Researcher: The target is a protein from a Basidiomycota fungus that contains a phosphotyrosine protein phosphatase I domain, and the binder is a nanobody.

Target sequence: MSGPAETKVLAVCLGNICRSPMAEGVLKQIKDENNLPVFVESAGTAAYHEGEYADERTISTLLNHGITMDSLARKVRQSDFNEFDHILAMDGSNLSNLLKIAPKNCKADVKLFGSYGDGKAIQDPYYGGQMGFSKTYEQCLKYGKAFYESLGYTLNAI

Starting nanobody: QVQLVESGGGLVQAGGSLRLSCAASGSTFSFKAMGWYRQAPGKQRDFLAVILGGGLIYYADSVKGRFTISRDNAKNTAYLQMNSLKVEDTAVYYCAASLRVNKRFKYWGQGTQVTVSS

A model of the two together, with the target as the first chain:
Amino acid sequence: MSGPAETKVLAVCLGNICRSPMAEGVLKQIKDENNLPVFVESAGTAAYHEGEYADERTISTLLNHGITMDSLARKVRQSDFNEFDHILAMDGSNLSNLLKIAPKNCKADVKLFGSYGDGKAIQDPYYGGQMGFSKTYEQCLKYGKAFYESLGYTLNAI
Amino acid sequence: QVQLVESGGGLVQAGGSLRLSCAASGSTFSFKAMGWYRQAPGKQRDFLAVILGGGLIYYADSVKGRFTISRDNAKNTAYLQMNSLKVEDTAVYYCAASLRVNKRFKYWGQGTQVTVSS
């Protein structure tokens, strides 16, 4: 219990079934391969899918890269803003919604996930084809590596 | 040391069936996830099926309805029943296992060849 302090990271999209579970899976993959002291979870700005597994297309995409996923969707809680060190929004709408509900004593650094890379949003792939989910994975990989490097880690799995 | 060993591959005519087995040796661990992948010549490795410790199962669209994954937890063994085989199912088939869910598969077998002839 009293090991090195973990950095706590929360990935957030609208429904927590497509983009943020993808980010969760990828961020966990990177931290595990590099033995980083990081805890990763995901949540949604809305409760539409509370208690549901991720979208089959997200699960399938992660499985194509050897990553299993069984996390259940949940809505962001007020306590998340003081329990997590970093909250990573998938797009500008997610970011705006997070900032509106953040408490005045918010400890978490709330940013667009793409701000660690090319500054672009991860667009909602829900109504697109499988290609959109593959693009989401690639963005999460790129931004996830850059995010960990911004925390001062050196990553060996390139 | 944990080793995964696939068996049951071989030559089969289109429309036929094969049952693959994946046995873990040298381990007292109960895997939280076991899965099957395949790789055809010149192609990337494709996901086929996974079974999680709680019984949750996922299939790739290309094999739904034709392939069935199962496991025997007491033997630490996973199975892939492959029915209605097509020539395009020809590939090396790999077993994968993990001690945790929401993690990359850590253990991989060396593969077993499946060849489907017309």

Numbering runs sequentially along each chain, without an antibody scheme. What is the site like?

Modeller: It spans helices, a short strand and neighbouring loops. The target offers acidic side chains at Asp32, Glu33, Glu56 and Asp70, nonpolar surface at Tyr53, Ile59 and Leu63, and accessible backbone from Gly66 to Asp70. The nanobody's CDR3 lies along that backbone, while CDR2 and the framework cover the nonpolar patch. All structures and binding effects here are computed, not measured.

Researcher: Does Leu56Arg, in the binder's CDR2, do anything to binding?

Modeller: Yes, it is predicted to strengthen it. Leucine rests against the target's Tyr53. Arginine keeps that contact and adds a salt bridge to Asp70, which probably outweighs the loss of a hydrogen bond from the binder's Asn102 to the same aspartate. This candidate becomes the template, the best design so far, on which further changes are made.

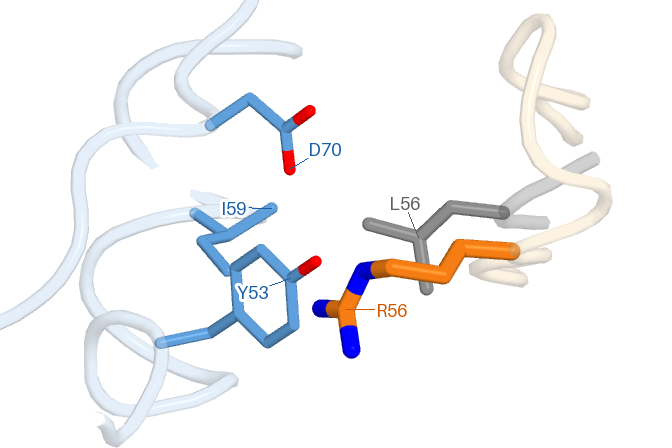
Leu56Arg beside target Tyr53, Ile59 and Asp70, with the old side chain gray, the new one orange and target residues blue. The close-ups each come from a single predicted structure, whose polar contacts are dashed; the text counts only contacts that most of the models share.

Researcher: Does Leu52Arg + Val101Tyr weaken or strengthen binding?

Modeller: It weakens predicted binding greatly. In the template, Leu52 of CDR2 and Val101 of CDR3 both lie against the target's Asp70. The candidate has no reliable placement on the target, so its contacts cannot be read. Two larger side chains may crowd that spot, but neither can be blamed alone.

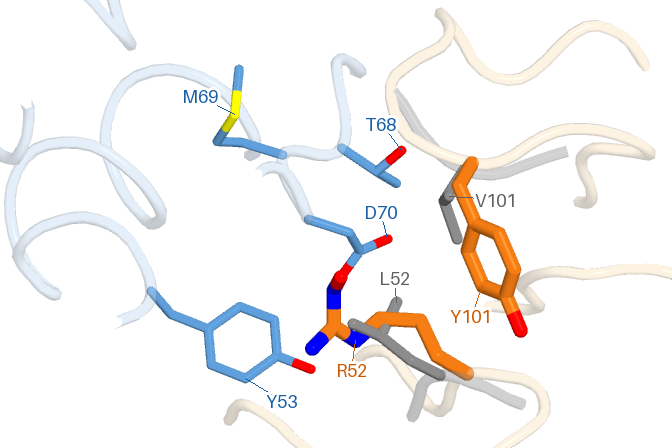
Leu52Arg + Val101Tyr with target Tyr53, Thr68, Met69 and Asp70.

Researcher: Does Val50Phe make the binder stick better?

Modeller: No, predicted binding is far worse, and the complex becomes uncertain. Val50, in CDR2, touches the target's Leu63 alongside the framework's Tyr37 and Phe47. Phenylalanine is also nonpolar, so the likely problem is too much bulk in a space already filled.

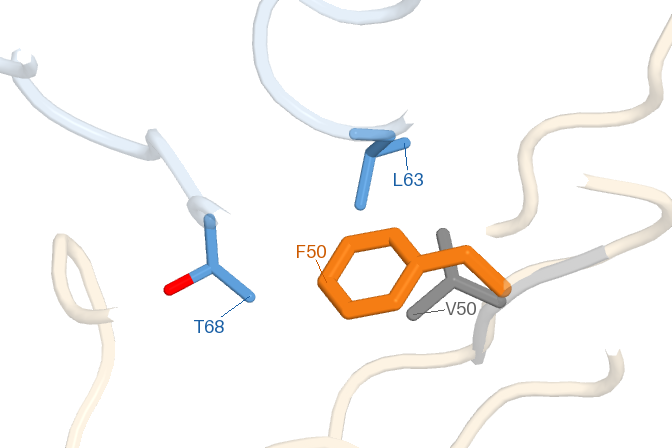
Val50Phe near target Leu63 and Thr68.

Researcher: Does Arg56Lys + Phe105Ile give the target a stronger partner than the template?

Modeller: No, a weaker one in the prediction. Lysine keeps the positive charge but loses the bridge to the target's Asp70 and only grazes Tyr53. In CDR3, isoleucine preserves the backbone hydrogen bond to Gly66 and the packing on Gly66 and Thr68. The binder also gains hydrogen bonds from Phe47 to Asn64 and from Asn102 to Asp70. The losses point to lysine, which is shorter and lacks arginine's flat tip, though the changes are not separated.

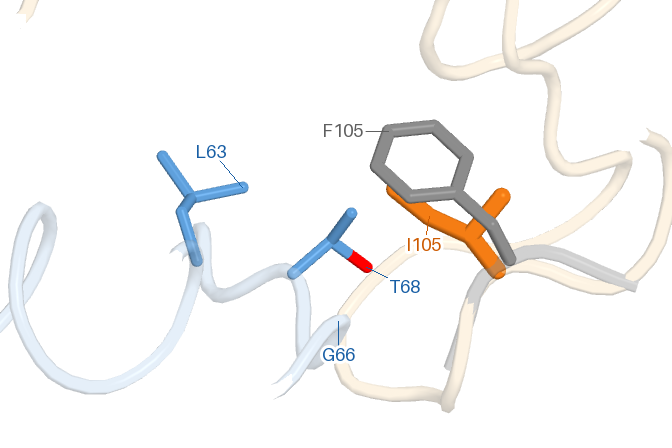
Phe105Ile with target Leu63, Gly66 and Thr68.

Researcher: Where does Tyr58Ala + Arg104Ser stand relative to the template?

Modeller: Far behind in predicted binding, with no dependable docking. In the template, Tyr58 of CDR2 covers the target's Glu56 and Ile59, while Arg104 of CDR3 lies on Gln29 and pairs with Glu33. Shortening both presumably removes support at opposite ends of the interface, and either loss could dominate.

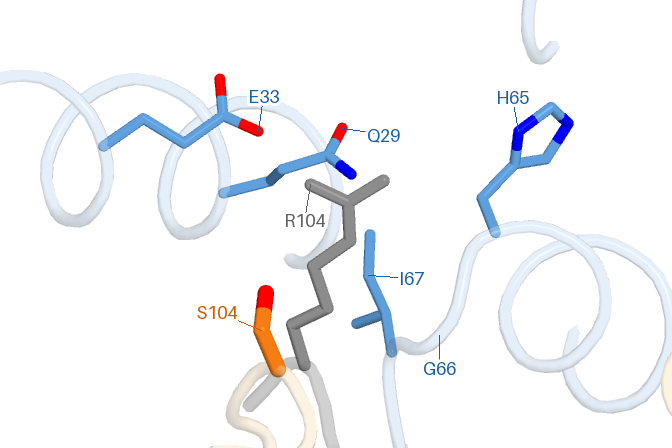
Arg104Ser with target Gln29, Glu33, His65, Gly66 and Ile67.

Researcher: Does Ala33Leu + Tyr59Gly have any effect on binding?

Modeller: Yes, it is expected to weaken it severely, leaving the binder's position unresolved. The contacts do not explain this: Ala33 in CDR1 only brushes the target's Thr68, and Tyr59 in CDR2 has no consistent contact. Leucine might lack room, or glycine might loosen the nanobody's own structure.

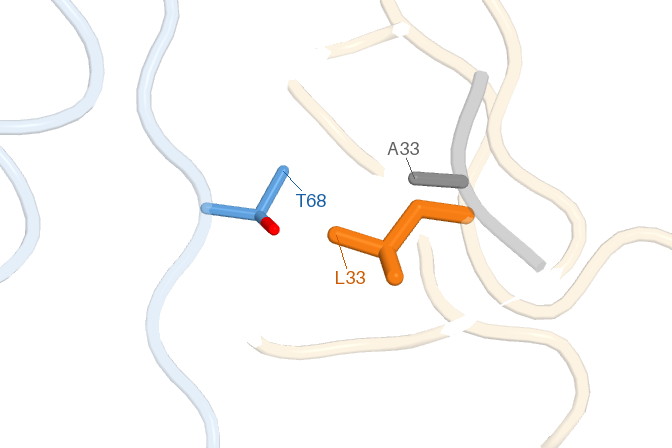
Ala33Leu beside target Thr68.

Researcher: Is binding weaker or stronger with Tyr59Asn + Asn102Lys?

Modeller: Much weaker, as modelled, and no convincing complex forms. The template's Asn102, in CDR3, hydrogen-bonds to the target's Thr68 and the backbone of Asp70, and packs against Met69. A long, charged lysine may not suit that close polar fit. However, the binder's Tyr59 is replaced in this candidate and the previous one, so it could matter too.

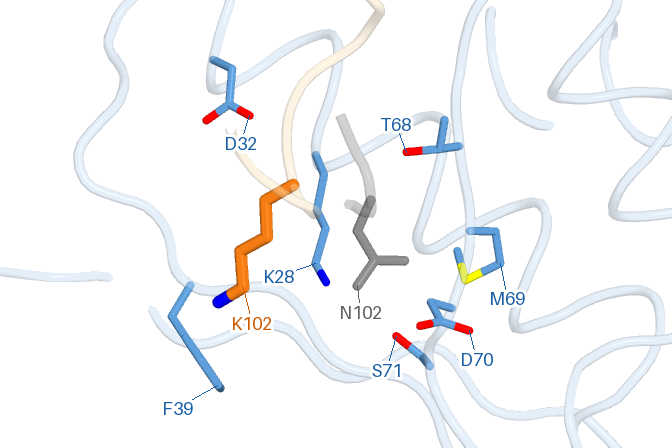
Asn102Lys, laid onto the earlier design's pose, with target Lys28, Asp32, Phe39 and Thr68 to Ser71.

Researcher: Does Leu52Ile + Arg56Tyr improve the binder's grip?

Modeller: No, the computed grip is far worse, with no trustworthy arrangement to inspect. Tyrosine cannot reproduce Arg56's salt bridge to the target's Asp70. Isoleucine branches closer to the backbone than Leu52 and may fit differently against that same residue. Both could contribute.

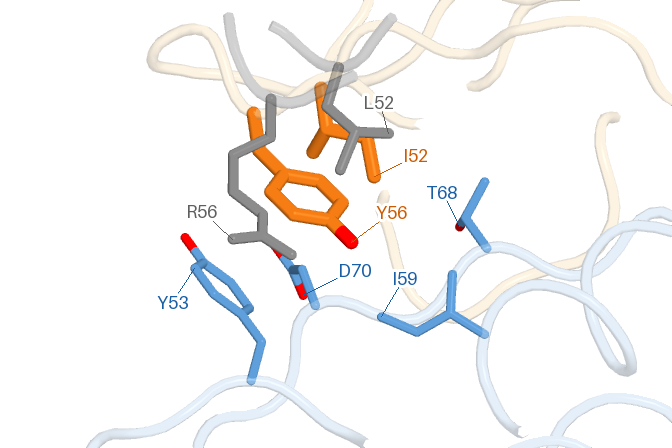
Leu52Ile + Arg56Tyr with target Tyr53, Ile59, Thr68 and Asp70.

Researcher: Would Arg56Leu + Asn102His make a stronger partner?

Modeller: No, a much weaker one is predicted, without a settled binding position. Leucine gives up the bridge to the target's Asp70, but the starting design docks with leucine there. That casts suspicion on histidine, whose ring may not fit where Asn102 meets Thr68, Met69 and Asp70.

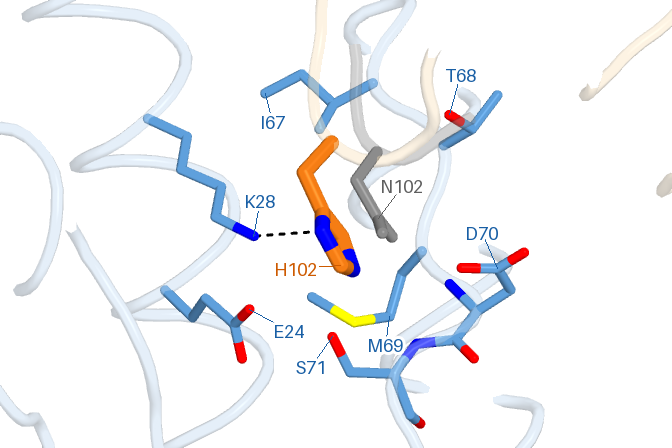
Asn102His with target Glu24, Lys28 and Ile67 to Ser71.

Researcher: How does Lys103Gly + Arg104Leu, in CDR3, compare with the template?

Modeller: It is far ahead in predicted binding and becomes the new template. The binder gives up the salt bridges from Lys103 to the target's Asp32 and from Arg104 to Glu33. Gly103 keeps the backbone hydrogen bonds to Thr68, while Leu104 packs on Asp32 and Glu33 and bonds to Asp32 through its backbone.

Other binder contacts shift too. Arg100 now pairs with Asp32, Val101 bonds to Thr68 in place of Asn102, and Tyr58 reaches Leu63, while the framework's Lys64 loses its bridge to Glu56. Exposed salt bridges often contribute little because water competes for them, so a better-seated loop may be worth more. The credit belongs to the pair of changes.

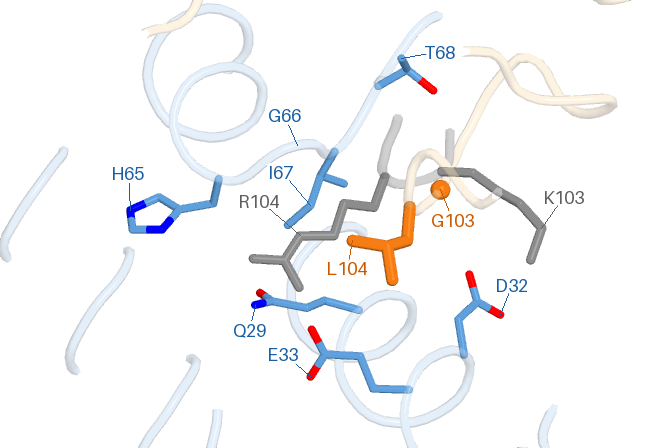
Lys103Gly + Arg104Leu with target Gln29, Asp32, Glu33 and His65 to Thr68.

Researcher: Does Val50Trp + Leu104Arg alter binding at all?

Modeller: Yes, predicted binding falls sharply and the docking becomes unreliable. Arginine replaces the leucine lying on the target's Asp32 and Glu33, although earlier templates accommodate it. Tryptophan is the likelier culprit, since the smaller phenylalanine already fares badly at position 50, against the target's Leu63.

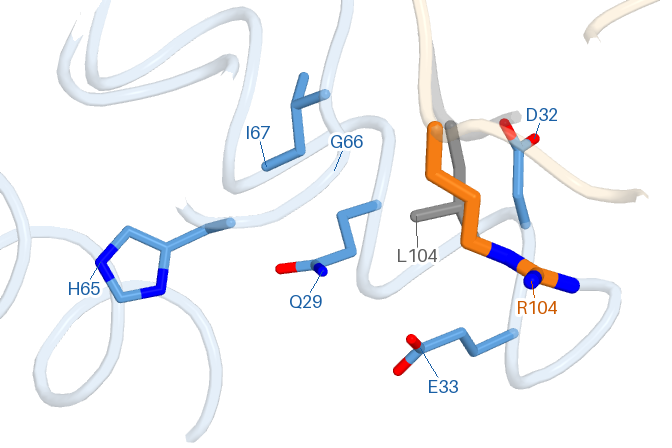
Leu104Arg with target Gln29, Asp32, Glu33 and His65 to Ile67.

Researcher: Does Asn102Tyr + Gly103Pro weaken or strengthen it?

Modeller: It weakens it greatly in the prediction, with no clear bound arrangement. The template's Asn102 now packs on the target's Met69 and Asp70 and hydrogen-bonds to Asp70 and Ser71, where tyrosine may be too large. Proline has no backbone NH and restricts the loop, which could disrupt Gly103's pairing with Thr68.

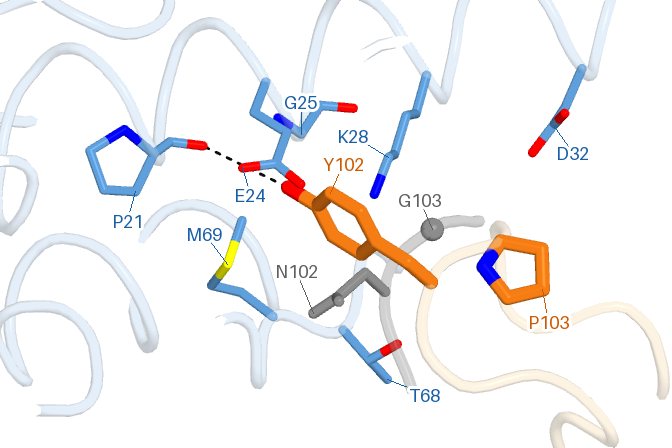
Asn102Tyr + Gly103Pro with target Pro21, Glu24, Gly25, Lys28, Asp32, Thr68 and Met69.

Researcher: Does the binder hold on better with Gly103Thr + Leu104Val?

Modeller: No, predicted binding stays roughly where it is, and the template remains. Threonine keeps the backbone bonds to the target's Thr68 and adds a hydrogen bond to Asp32. Valine touches Gln29 in place of leucine's contacts with Asp32 and Glu33, and the binder's Asn102 takes back the Thr68 bonding from Val101. These exchanges seem to balance, so glycine and leucine are not the only workable pair.

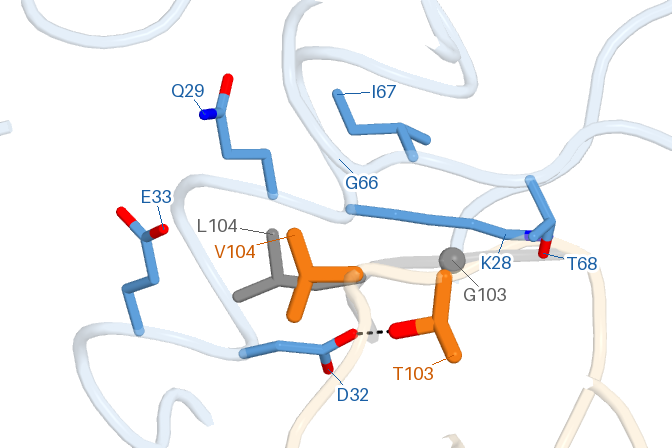
Gly103Thr + Leu104Val with target Lys28, Gln29, Asp32, Glu33 and Gly66 to Thr68.

Researcher: Does Tyr58Phe give the target a stronger partner?

Modeller: No, an equivalent one by prediction, so it is not kept. The ring still covers the target's Ile59 and Leu63 and also touches Glu56. The binder's Asn102 gains a hydrogen bond to Glu24 and loses its packing on Asp70. Tyrosine's hydroxyl appears dispensable.

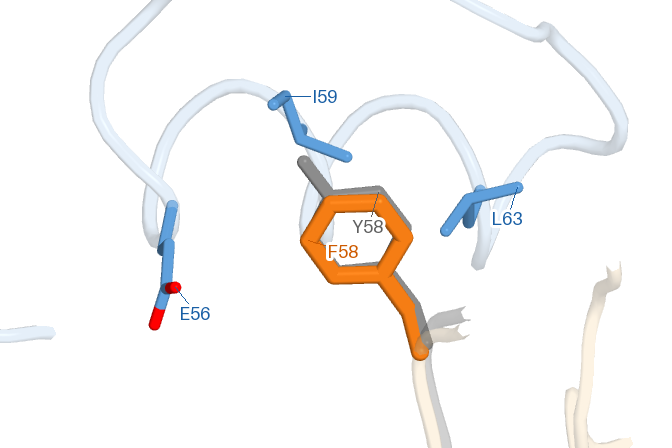
Tyr58Phe with target Glu56, Ile59 and Leu63.

Researcher: Where does Leu52Phe + Tyr58Phe stand?

Modeller: Ahead in predicted binding, and it becomes the template. Phe58 and Asn102 show the same contact shifts as in the previous candidate. Since Tyr58Phe alone is neutral, Phe52 probably supplies the gain. Like leucine, it lies on the target's Thr68 and Asp70, but its broader ring may cover them better. The binder's Val101 also gains a backbone hydrogen bond to Asp70.

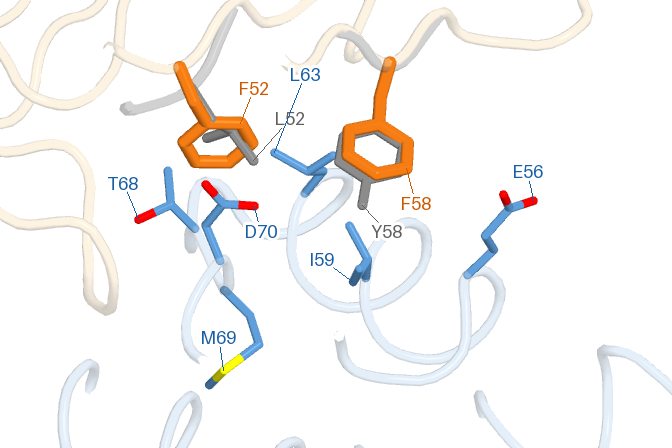
Leu52Phe + Tyr58Phe with target Glu56, Ile59, Leu63 and Thr68 to Asp70.

Researcher: Does Phe52Val do anything to binding?

Modeller: Yes, it is predicted to weaken it. Valine still touches the target's Asp70 but no longer reaches Thr68. The bonds from Val101 to Asp70 and from Asn102 to Glu24 disappear, and new packing by the binder's Val101, Asn102 and Lys106 evidently does not compensate. Position 52 seems to need more reach than valine has.

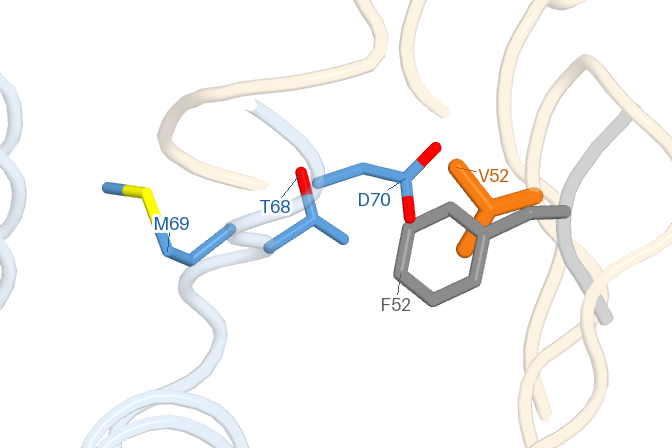
Phe52Val with target Thr68, Met69 and Asp70.

Researcher: Which design is best overall?

Modeller: The one carrying Leu52Phe + Leu56Arg + Tyr58Phe + Lys103Gly + Arg104Leu. Its predicted binding is far better than the starting design's, and its interface is modelled with confidence.

Final nanobody: QVQLVESGGGLVQAGGSLRLSCAASGSTFSFKAMGWYRQAPGKQRDFLAVIFGGGRIFYADSVKGRFTISRDNAKNTAYLQMNSLKVEDTAVYYCAASLRVNGLFKYWGQGTQVTVSS

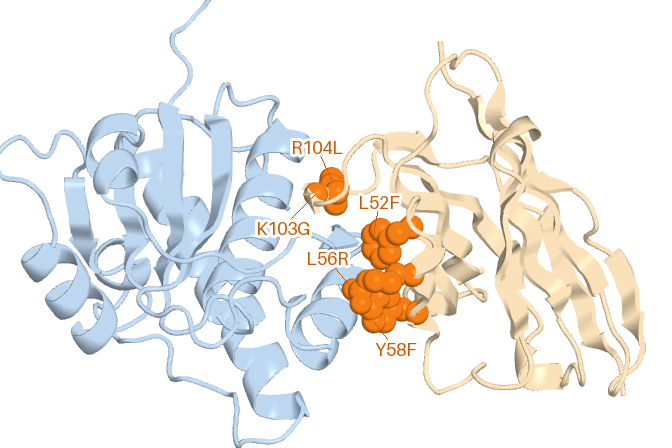
The whole final complex, with the target pale blue, the binder pale orange and side chains that differ from the start as orange spheres.

Researcher: What does this target want from a binder?

Modeller: The predictions favor a CDR3 whose backbone, at binder positions 101, 103 and 105, pairs with the target's Gly66, Thr68 and Asp70. Compact, polar Asn102 bonds to Glu24 and Ser71, and Arg100 meets Asp32. At 103 and 104, uncharged pairs do best, either glycine with leucine or threonine with valine, despite the acidic surface nearby.

In CDR2, they favor phenylalanine at 52 over the target's Thr68 and Asp70, arginine at 56 to span Tyr53 and Asp70, and an aromatic ring at 58 over Ile59 and Leu63. A small Val50 joins the framework's Tyr37 and Phe47 around Leu63.

The clearest things to avoid are a bulky ring at binder position 50 and a side chain as short as valine at 52. Replacing Arg56, Tyr59 or Asn102, or putting proline at 103, also looks unfavorable in the predictions, though that evidence comes mostly from paired changes.